Student: A leucine in one of this target's loops sits between a tyrosine and a phenylalanine. How does our nanobody meet it? The target is the bacterial molybdopterin synthase sulfur carrier subunit: MKQIKMLYFAKLKEETGVDSETVSTSAHTAANLYDELRDRYLFSLDSSVTQVAINEEFATMNTELTDGDQVVFIPPVAGG

The starting nanobody is: DVQLVESGGGLVQAGGSLRVSCAASGRTFSIKVMGWFRQAPGKEREFVAAIRWDSGSTYYADSVKGRFTISRDSAKNTVYLQMNSLKPEDTAVYYCAALPDGGGPVATRLEESNYWGQGTQVTVSS

A model of the two together, with the target as the first chain:
């Protein structure tokens, strides 16, 4: 199990109800973590429209997670 | 407040299909998530499926994934659970629940909700 520090903004903050949380997860990649959280929180946004930053640097959804990583999923701007 | 009324339960043969409905009334504009739980005799109530009202995003328990479909009709403030390929172990009272505030873990928040229907019995014969 890894401990990941999540930061939430915009729609994801609304749907989680928190600004941040530490998540204990066995997810290997950012995409796996997103799907786990999407199932938990029923995120409205598809992973295909969401970007990710790990430790303040843009990354890909295929990036492997390391214990202690800070992960931010970046939703698209409002606009339809 | 929100009131929830389930309907559509009944007796069905294994392998058959059944659709249950949950109609919401009252302060329905505040509903963010609706979902289904079920409780078989002697077992704890378990999560079945949930739908986020605005986006239509869905989530299913592993035991029903691929067989059950949750959907909604926004105009009627109604959520449906289409149950296909039914098995005797699906026999339970099916409960509808609603979340007026959509933040937090959905299955947990729904289970802790103050807004529940009275339940509808689904019985699957072998």
């Amino acid at each position: 199990m890894k401990q990941i520090k999540m930061l939430y903004f915009a729609k994801l903050k609304e749907e989680t109800g928190v600004d941040s949380e530490t998540v204990s997860t066995s997810a290997h990649t950012a995409a796996n973590l997103y799907d786990e959280l999407r199932d938990r929180y029923l995120f409205s946004l598809d992973s295909s429209v969401t970007q990710v930053a790990i430790n303040e640097e843009f990354a890909t959804m295929n990036t492997e997670l390391t214990d202690g990583d800070q992960v931010v999923f970046i939703p698209p701007v409002a606009g339809g | 407040d929100v009131q929830l009324v389930e309907s559509g339960g009944g007796l069905v043969q294994a392998g058959g299909s059944l659709r249950v409905s949950c109609a919401a009334s009252g302060r329905t504009f505040s509903i963010k998530v609706m979902g289904w739980f079920r409780q078989a005799p002697g077992k704890e109530r378990e999560f079945v499926a949930a739908i986020r009202w605005d986006s239509g995003s869905t989530y299913y328990a592993d035991s029903v994934k691929g067989r059950f479909t949750i959907s909604r009709d926004s105009a009627k403030n109604t959520v449906y659970l289409q149950m296909n390929s039914l098995k005797p172990e699906d026999t339970a009272v099916y409960y509808c629940a609603a979340l007026p505030d959509g933040g937090g873990p959905v299955a947990t928040r729904l289970e802790e909700s103050n807004y529940w229907g009275q339940g509808t019995q689904v019985t699957v014969s072998s």

Tutor: That is L42, with both chains numbered sequentially rather than by an antibody scheme. From the binder's CDR2, R52 and S57 rest against it, while S55 and Y59 reach the target's S44 and D39. From CDR3, G104, P105 and V106 lie along the target's E15, T16 and R40 to L42. These structures and binding effects are model predictions, and experiments might show something different.

Student: What happens with S57P, G103R and V106N in the binder?

Tutor: Predicted affinity falls sharply, and no reliable pose emerges. S57 hydrogen-bonds to the backbone of the target's F43, G103 skims its E14 to G17, and V106 rests on its Y41 and L42. Polar asparagine may suit that greasy patch poorly, but any of the edits could be responsible. The start remains the current lead.

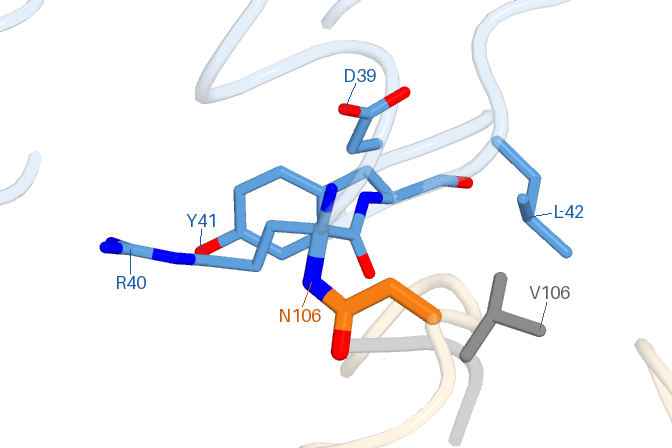
V106N beside the target's D39 to L42, with the old side chain gray, the new one orange and target residues blue. Each close-up shows one of several predicted models, with close polar atoms joined by dashes; the description keeps to bonds found in a majority of the models.

Student: And I51V, Y59F and G104N?

Tutor: This candidate is predicted to bind far more weakly, with no dependable placement. I51 grazes the target's L42 and Y59 leans on its D39. G104 makes backbone-to-backbone hydrogen bonds with the target's E15 and T16, a close approach that a side chain might obstruct.

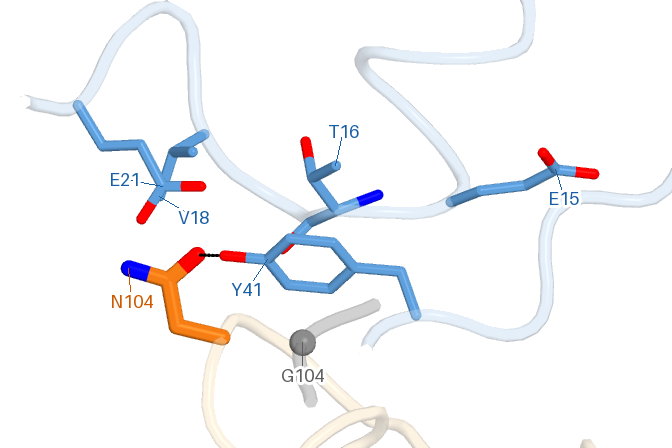
G104N with the target's E15, T16 and Y41.

Student: What about R52Y alone?

Tutor: It is expected to reduce affinity greatly. R52 forms a salt bridge with the target's E15, lies against E15 and L42, and hydrogen-bonds to the backbone of Y41 and L42. Tyrosine lacks arginine's charge and its spread of hydrogen-bond donors, which probably explains why the pose becomes uncertain.

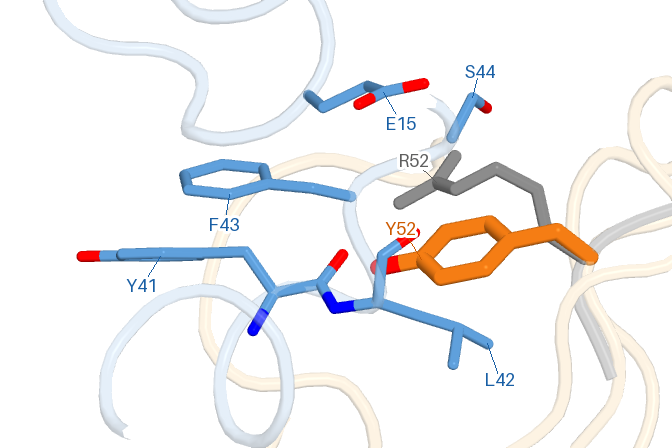
R52Y laid onto the earlier design's pose, near the target's E15, Y41 and L42.

Student: How do G104S and A107I fare?

Tutor: Predicted binding is much reduced, and the complex cannot be placed reliably. A107 has no lasting contact with the target, so suspicion falls on crowding at G104, though isoleucine could also reshape CDR3.

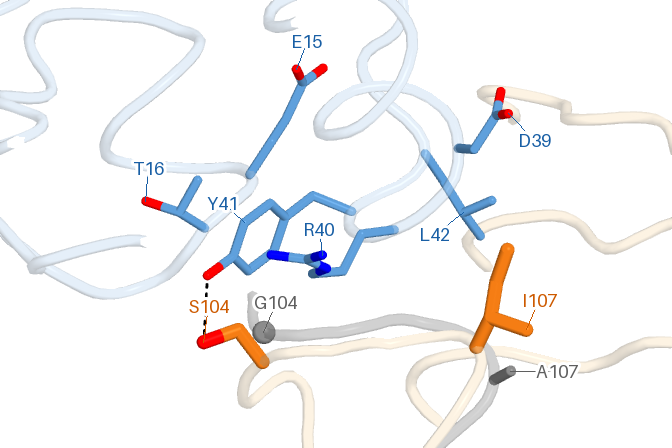
G104S and A107I with the target's E15, T16, R40 and Y41.

Student: What does V106I do?

Tutor: Predicted binding is essentially unchanged, so the current lead stays. Like valine, isoleucine keeps the backbone hydrogen bond with the target's R40 and nestles against Y41 and L42. The extra carbon apparently fits without adding much.

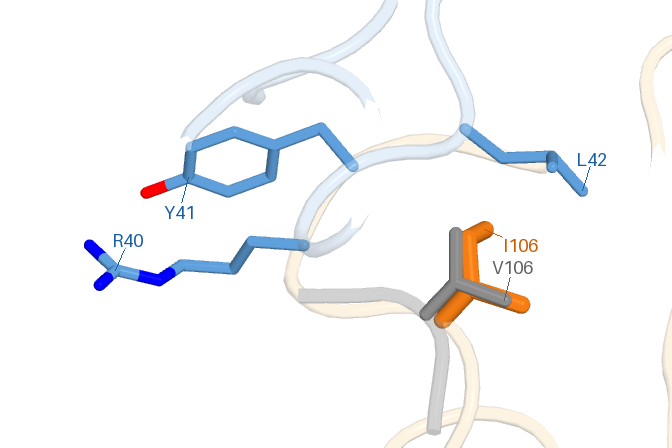
V106I against the target's R40, Y41 and L42.

Student: Suppose we combine A50G, S55P and G104S.

Tutor: Predicted affinity falls steeply, leaving no trustworthy pose. A50 only brushes the target's L42, but S55 hydrogen-bonds to its S44, and proline has no hydroxyl to offer. With G104 also replaced, the causes cannot be separated.

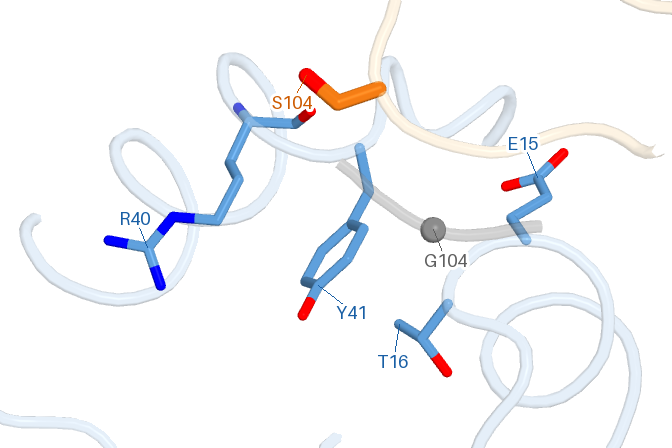
G104S laid onto the earlier design's pose, by the target's E15 and T16.

Student: And R52Y with Y59H and G102L?

Tutor: The candidate is predicted to bind much more weakly, and its placement is unresolved. Losing the arginine that pairs with the target's E15 is damaging by itself, so we learn little about histidine near its D39 or leucine near its E14.

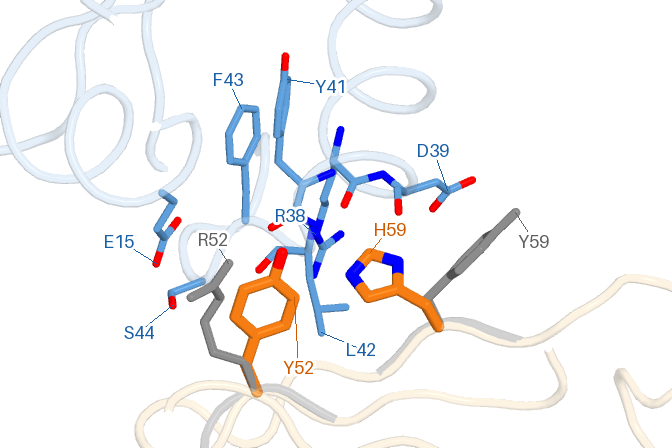
R52Y and Y59H laid onto the earlier design's pose, with the target's E15, D39 and L42.

Student: What about the neighbouring edits G103L and G104N?

Tutor: Together they are expected to reduce affinity severely, with no settled pose. These glycines run along the target's E14 to G17. Adding bulk while removing flexibility may keep the backbones from meeting.

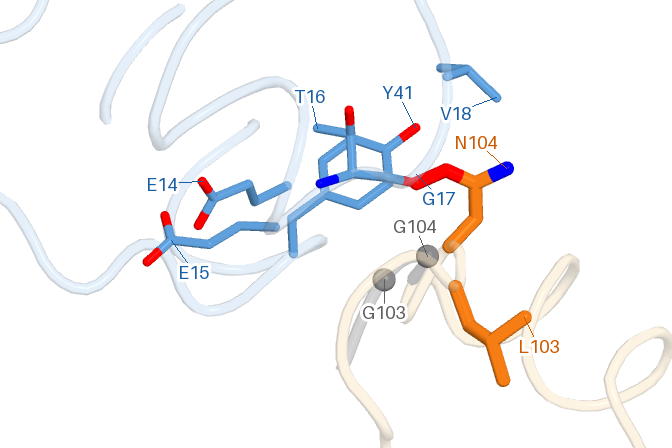
G103L and G104N alongside the target's E14 to V18.

Student: What comes of G102S?

Tutor: Predicted binding is reduced, though less drastically, and the pose is uncertain. G102 makes only glancing contact with the target's E14 and E15, which hardly explains the loss. Perhaps the loop needs a bend that glycine makes easily.

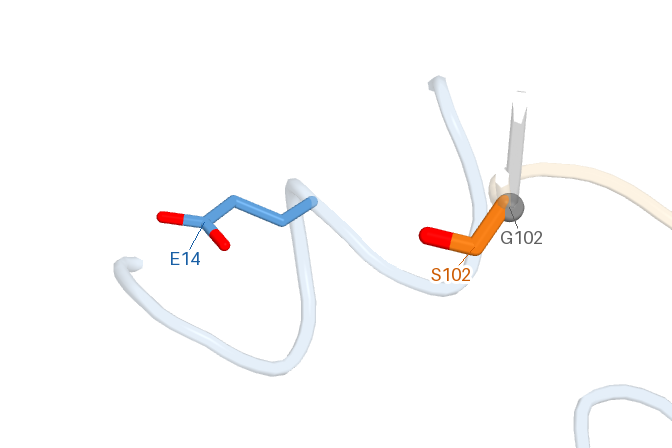
G102S near the target's E14.

Student: And P105I?

Tutor: Predicted affinity falls a long way, and no convincing pose remains. The proline ring lies against the target's R40 and Y41. Isoleucine is also nonpolar, so the ring's shape or its restraint on the backbone probably matters.

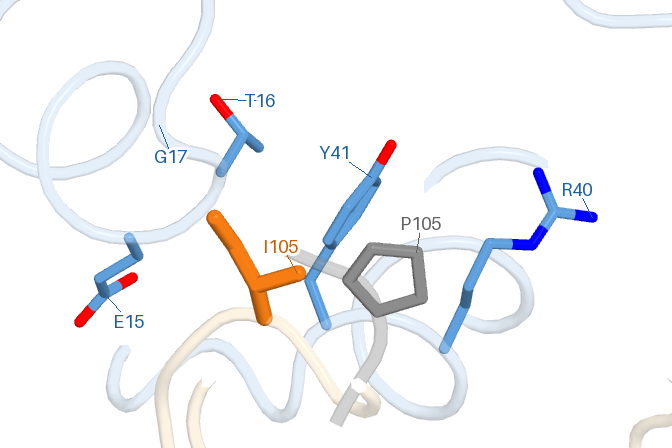
P105I with the target's T16, R40 and Y41.

Student: How about M34V and E111Q?

Tutor: Predicted affinity rises, and this candidate becomes the current lead. Neither position 34 in CDR1 nor 111 in CDR3 holds a steady target contact before or after. The contacts do not explain the gain, and neither edit can take sole credit.

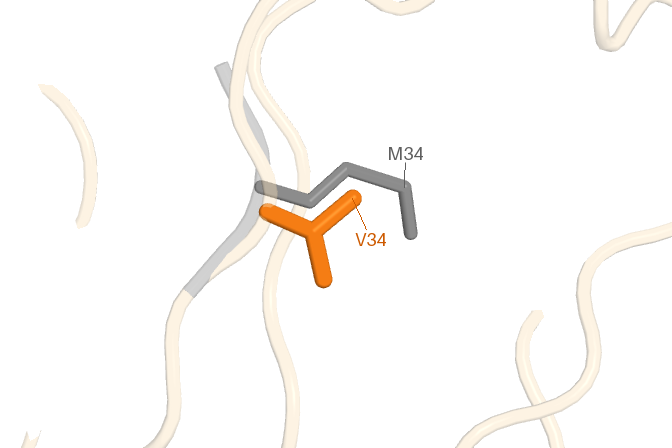
M34V, with no target residue close enough to be drawn.

Student: From there, what do R52N, P105W and V106Y give?

Tutor: Predicted binding is greatly reduced, with no credible pose. Asparagine is too short and too neutral to copy R52's salt bridge to the target's E15. The new aromatic rings may also crowd the target's R40 to L42, where proline and valine fit.

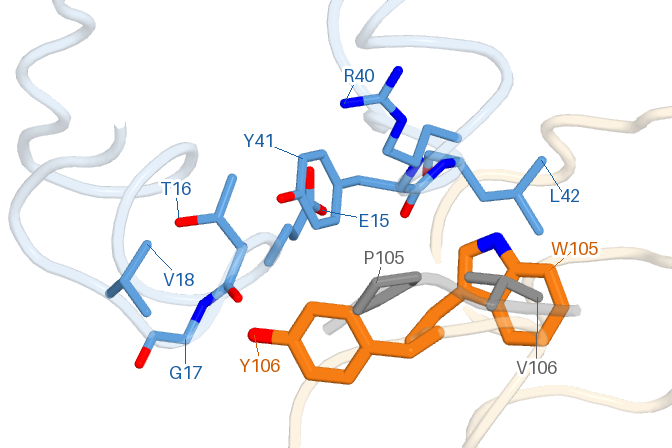
P105W and V106Y laid onto the earlier design's pose, by the target's R40, Y41 and L42.

Student: What is the effect of S57V?

Tutor: Predicted affinity holds about level, and the edit is not kept. Serine's hydrogen bond to the backbone of the target's F43 disappears, while valine touches R38 and S44 as well as L42. Broader packing may offset the lost bond.

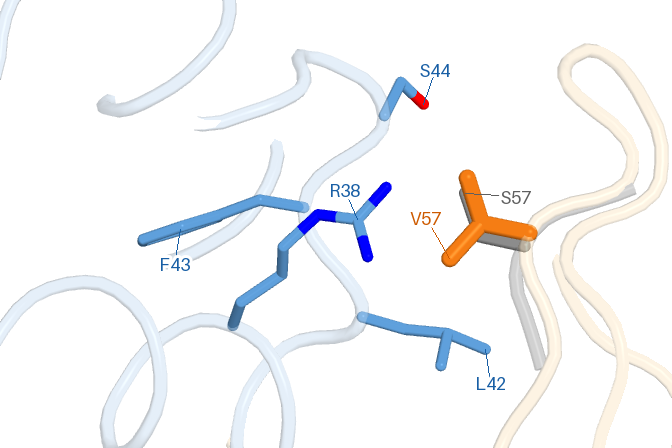
S57V among the target's R38, L42, F43 and S44.

Student: And R52K, S55G and Y59L?

Tutor: This combination is predicted to bind far more weakly and has no clear pose. Lysine keeps the charge but may not reach the target's E15 and loop backbone at once, as arginine does. The hydroxyl facing the target's S44 and the ring on its D39 also go, so lysine is not tested in isolation.

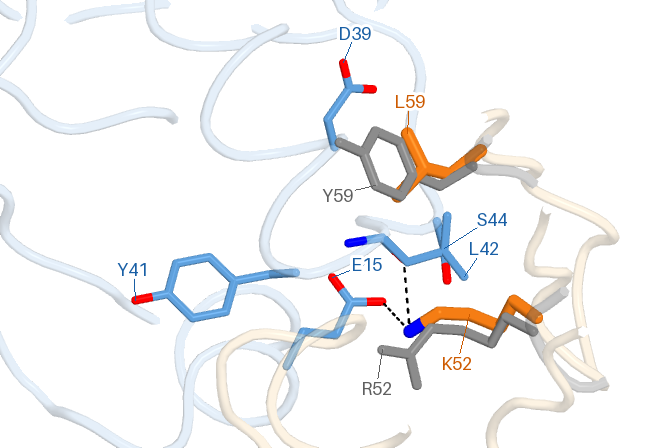
R52K and Y59L with the target's E15, D39 and L42.

Student: What does Y59N do alone?

Tutor: It is expected to enhance affinity, and it joins the current lead. Tyrosine simply rests on the target's D39. Asparagine keeps that contact and adds a hydrogen bond to the D39 backbone, so its short amide seems better positioned here.

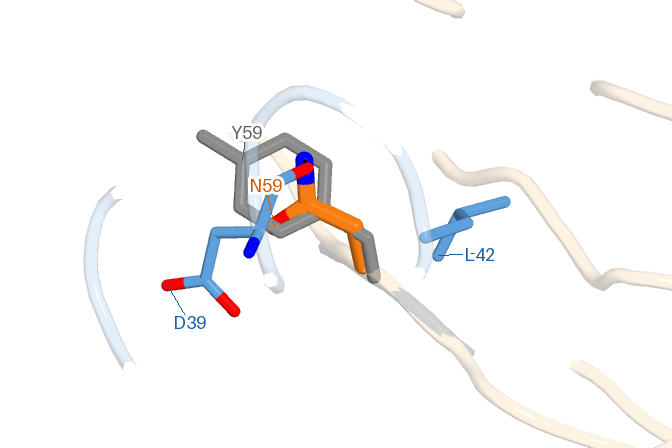
Y59N beside the target's D39 and L42.

Student: And V106A?

Tutor: Predicted affinity falls. Alanine retains the backbone bond with the target's R40 and the contact with L42, but no longer reaches Y41. The binder's S57 also loses its contact with L42 and a hydrogen bond it makes to the target's R38 in the current lead. Since isoleucine is tolerated, this position seems to need enough nonpolar bulk to span Y41 and L42.

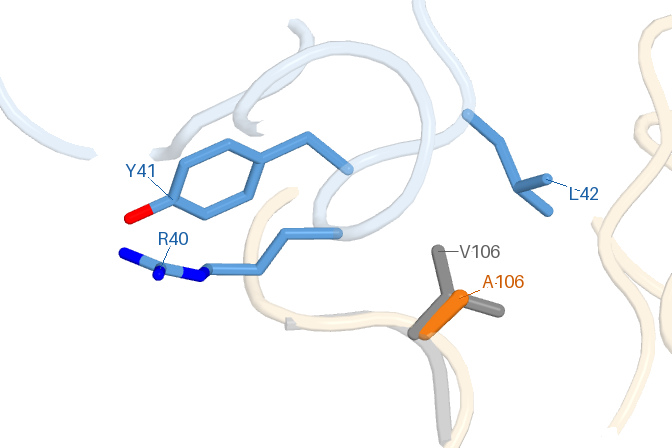
V106A facing the target's R40, Y41 and L42.

Student: What about S55G with S57T?

Tutor: The pair is predicted to bind more weakly. Glycine gives up the hydrogen bond and packing with the target's S44. Threonine stays on L42 but loses serine's bonds to R38 and the F43 backbone. Those losses plausibly account for the drop, in unknown shares.

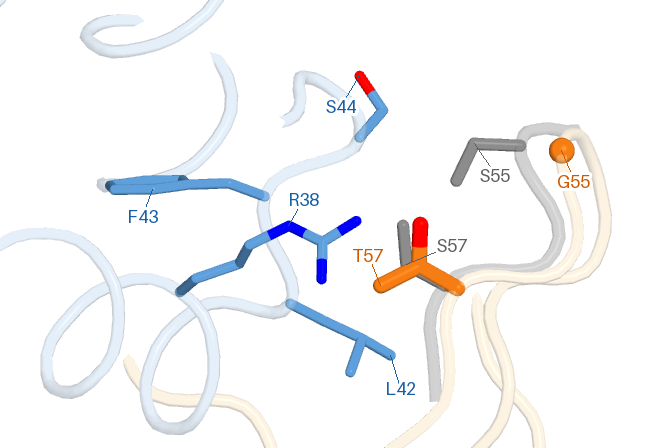
S55G and S57T with the target's R38, L42, F43 and S44.

Student: How do P100L, G103S and T108E fare?

Tutor: Predicted binding is improved, and all three pass into the current lead. Positions 100 and 108 make no persistent target contact either way, and S103 skims the target's E14 to G17 just as glycine does. A change in CDR3's preferred shape is possible, but the contacts offer no explanation.

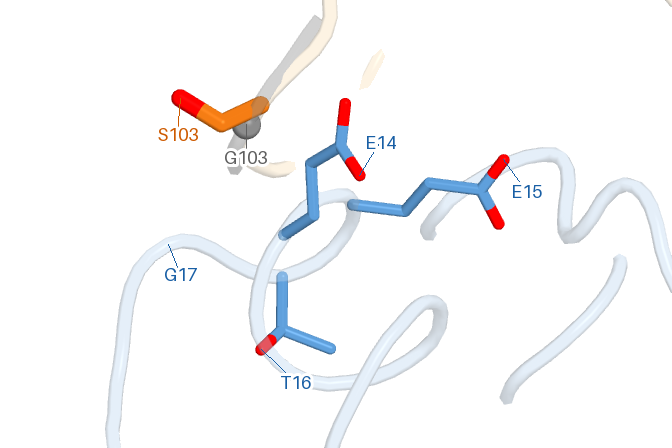
G103S alongside the target's E14 to G17.

Student: And R52Y with S103Y?

Tutor: Predicted affinity falls heavily, and the pose is again unreliable. Removing R52's bonds to the target's E15, Y41 and L42 could be enough, so the effect of a large ring at 103 stays unknown. The current lead stands.

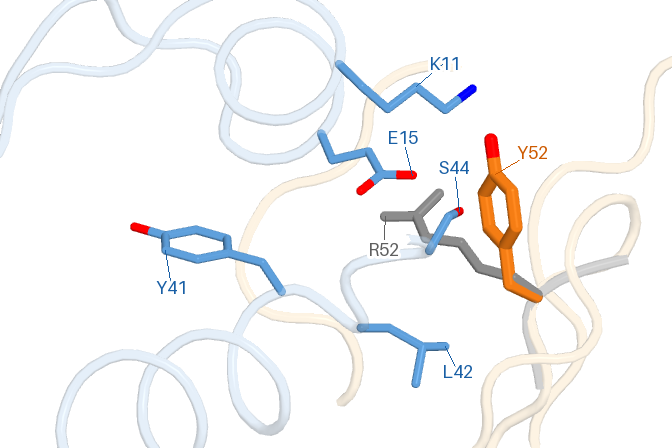
R52Y laid onto the earlier design's pose, with the target's K11, E15, Y41 and L42.

Student: Which design is best overall?

Tutor: The one carrying M34V, Y59N, P100L, G103S, T108E and E111Q. It is predicted to bind far more tightly than the start, although its modelled interface is only moderately certain. Its sequence is: DVQLVESGGGLVQAGGSLRVSCAASGRTFSIKVVGWFRQAPGKEREFVAAIRWDSGSTNYADSVKGRFTISRDSAKNTVYLQMNSLKPEDTAVYYCAALLDGSGPVAERLQESNYWGQGTQVTVSS

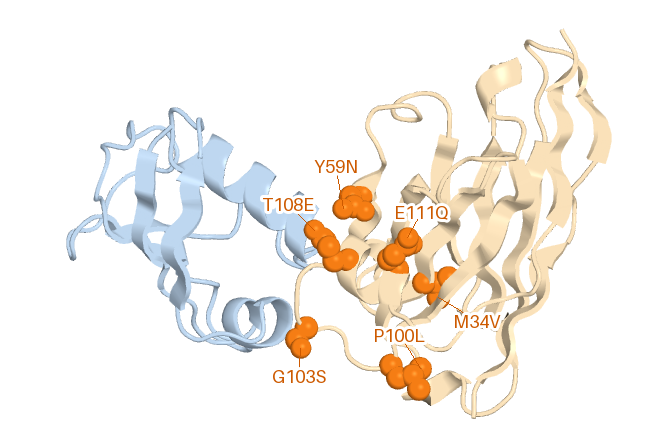
The whole final complex, with the target pale blue, the binder pale orange and side chains that differ from the start as orange spheres.

Student: So what does this target want from a binder?

Tutor: The predictions favor arginine at binder position 52, linking the target's E15 to the backbone of Y41 and L42. They favor proline at 105 against Y41, and valine or isoleucine at 106 across Y41 and L42. Glycine at 104 lets the backbone pair with E15 and T16; every candidate replacing it has much weaker predicted binding, though each carries other edits too.

Around that core, they favor asparagine at 59 for the target's D39 backbone, serine at 55 for its S44, and serine or valine at 57 on its L42. Glycine is preferred at 102, while 103 can accommodate serine. They argue against replacing R52 or P105, shrinking V106 to alanine, stripping CDR2 of its hydrogen bonds to the target, and probably against adding bulk to the stretch of CDR3 that runs past the target's E14 to G17.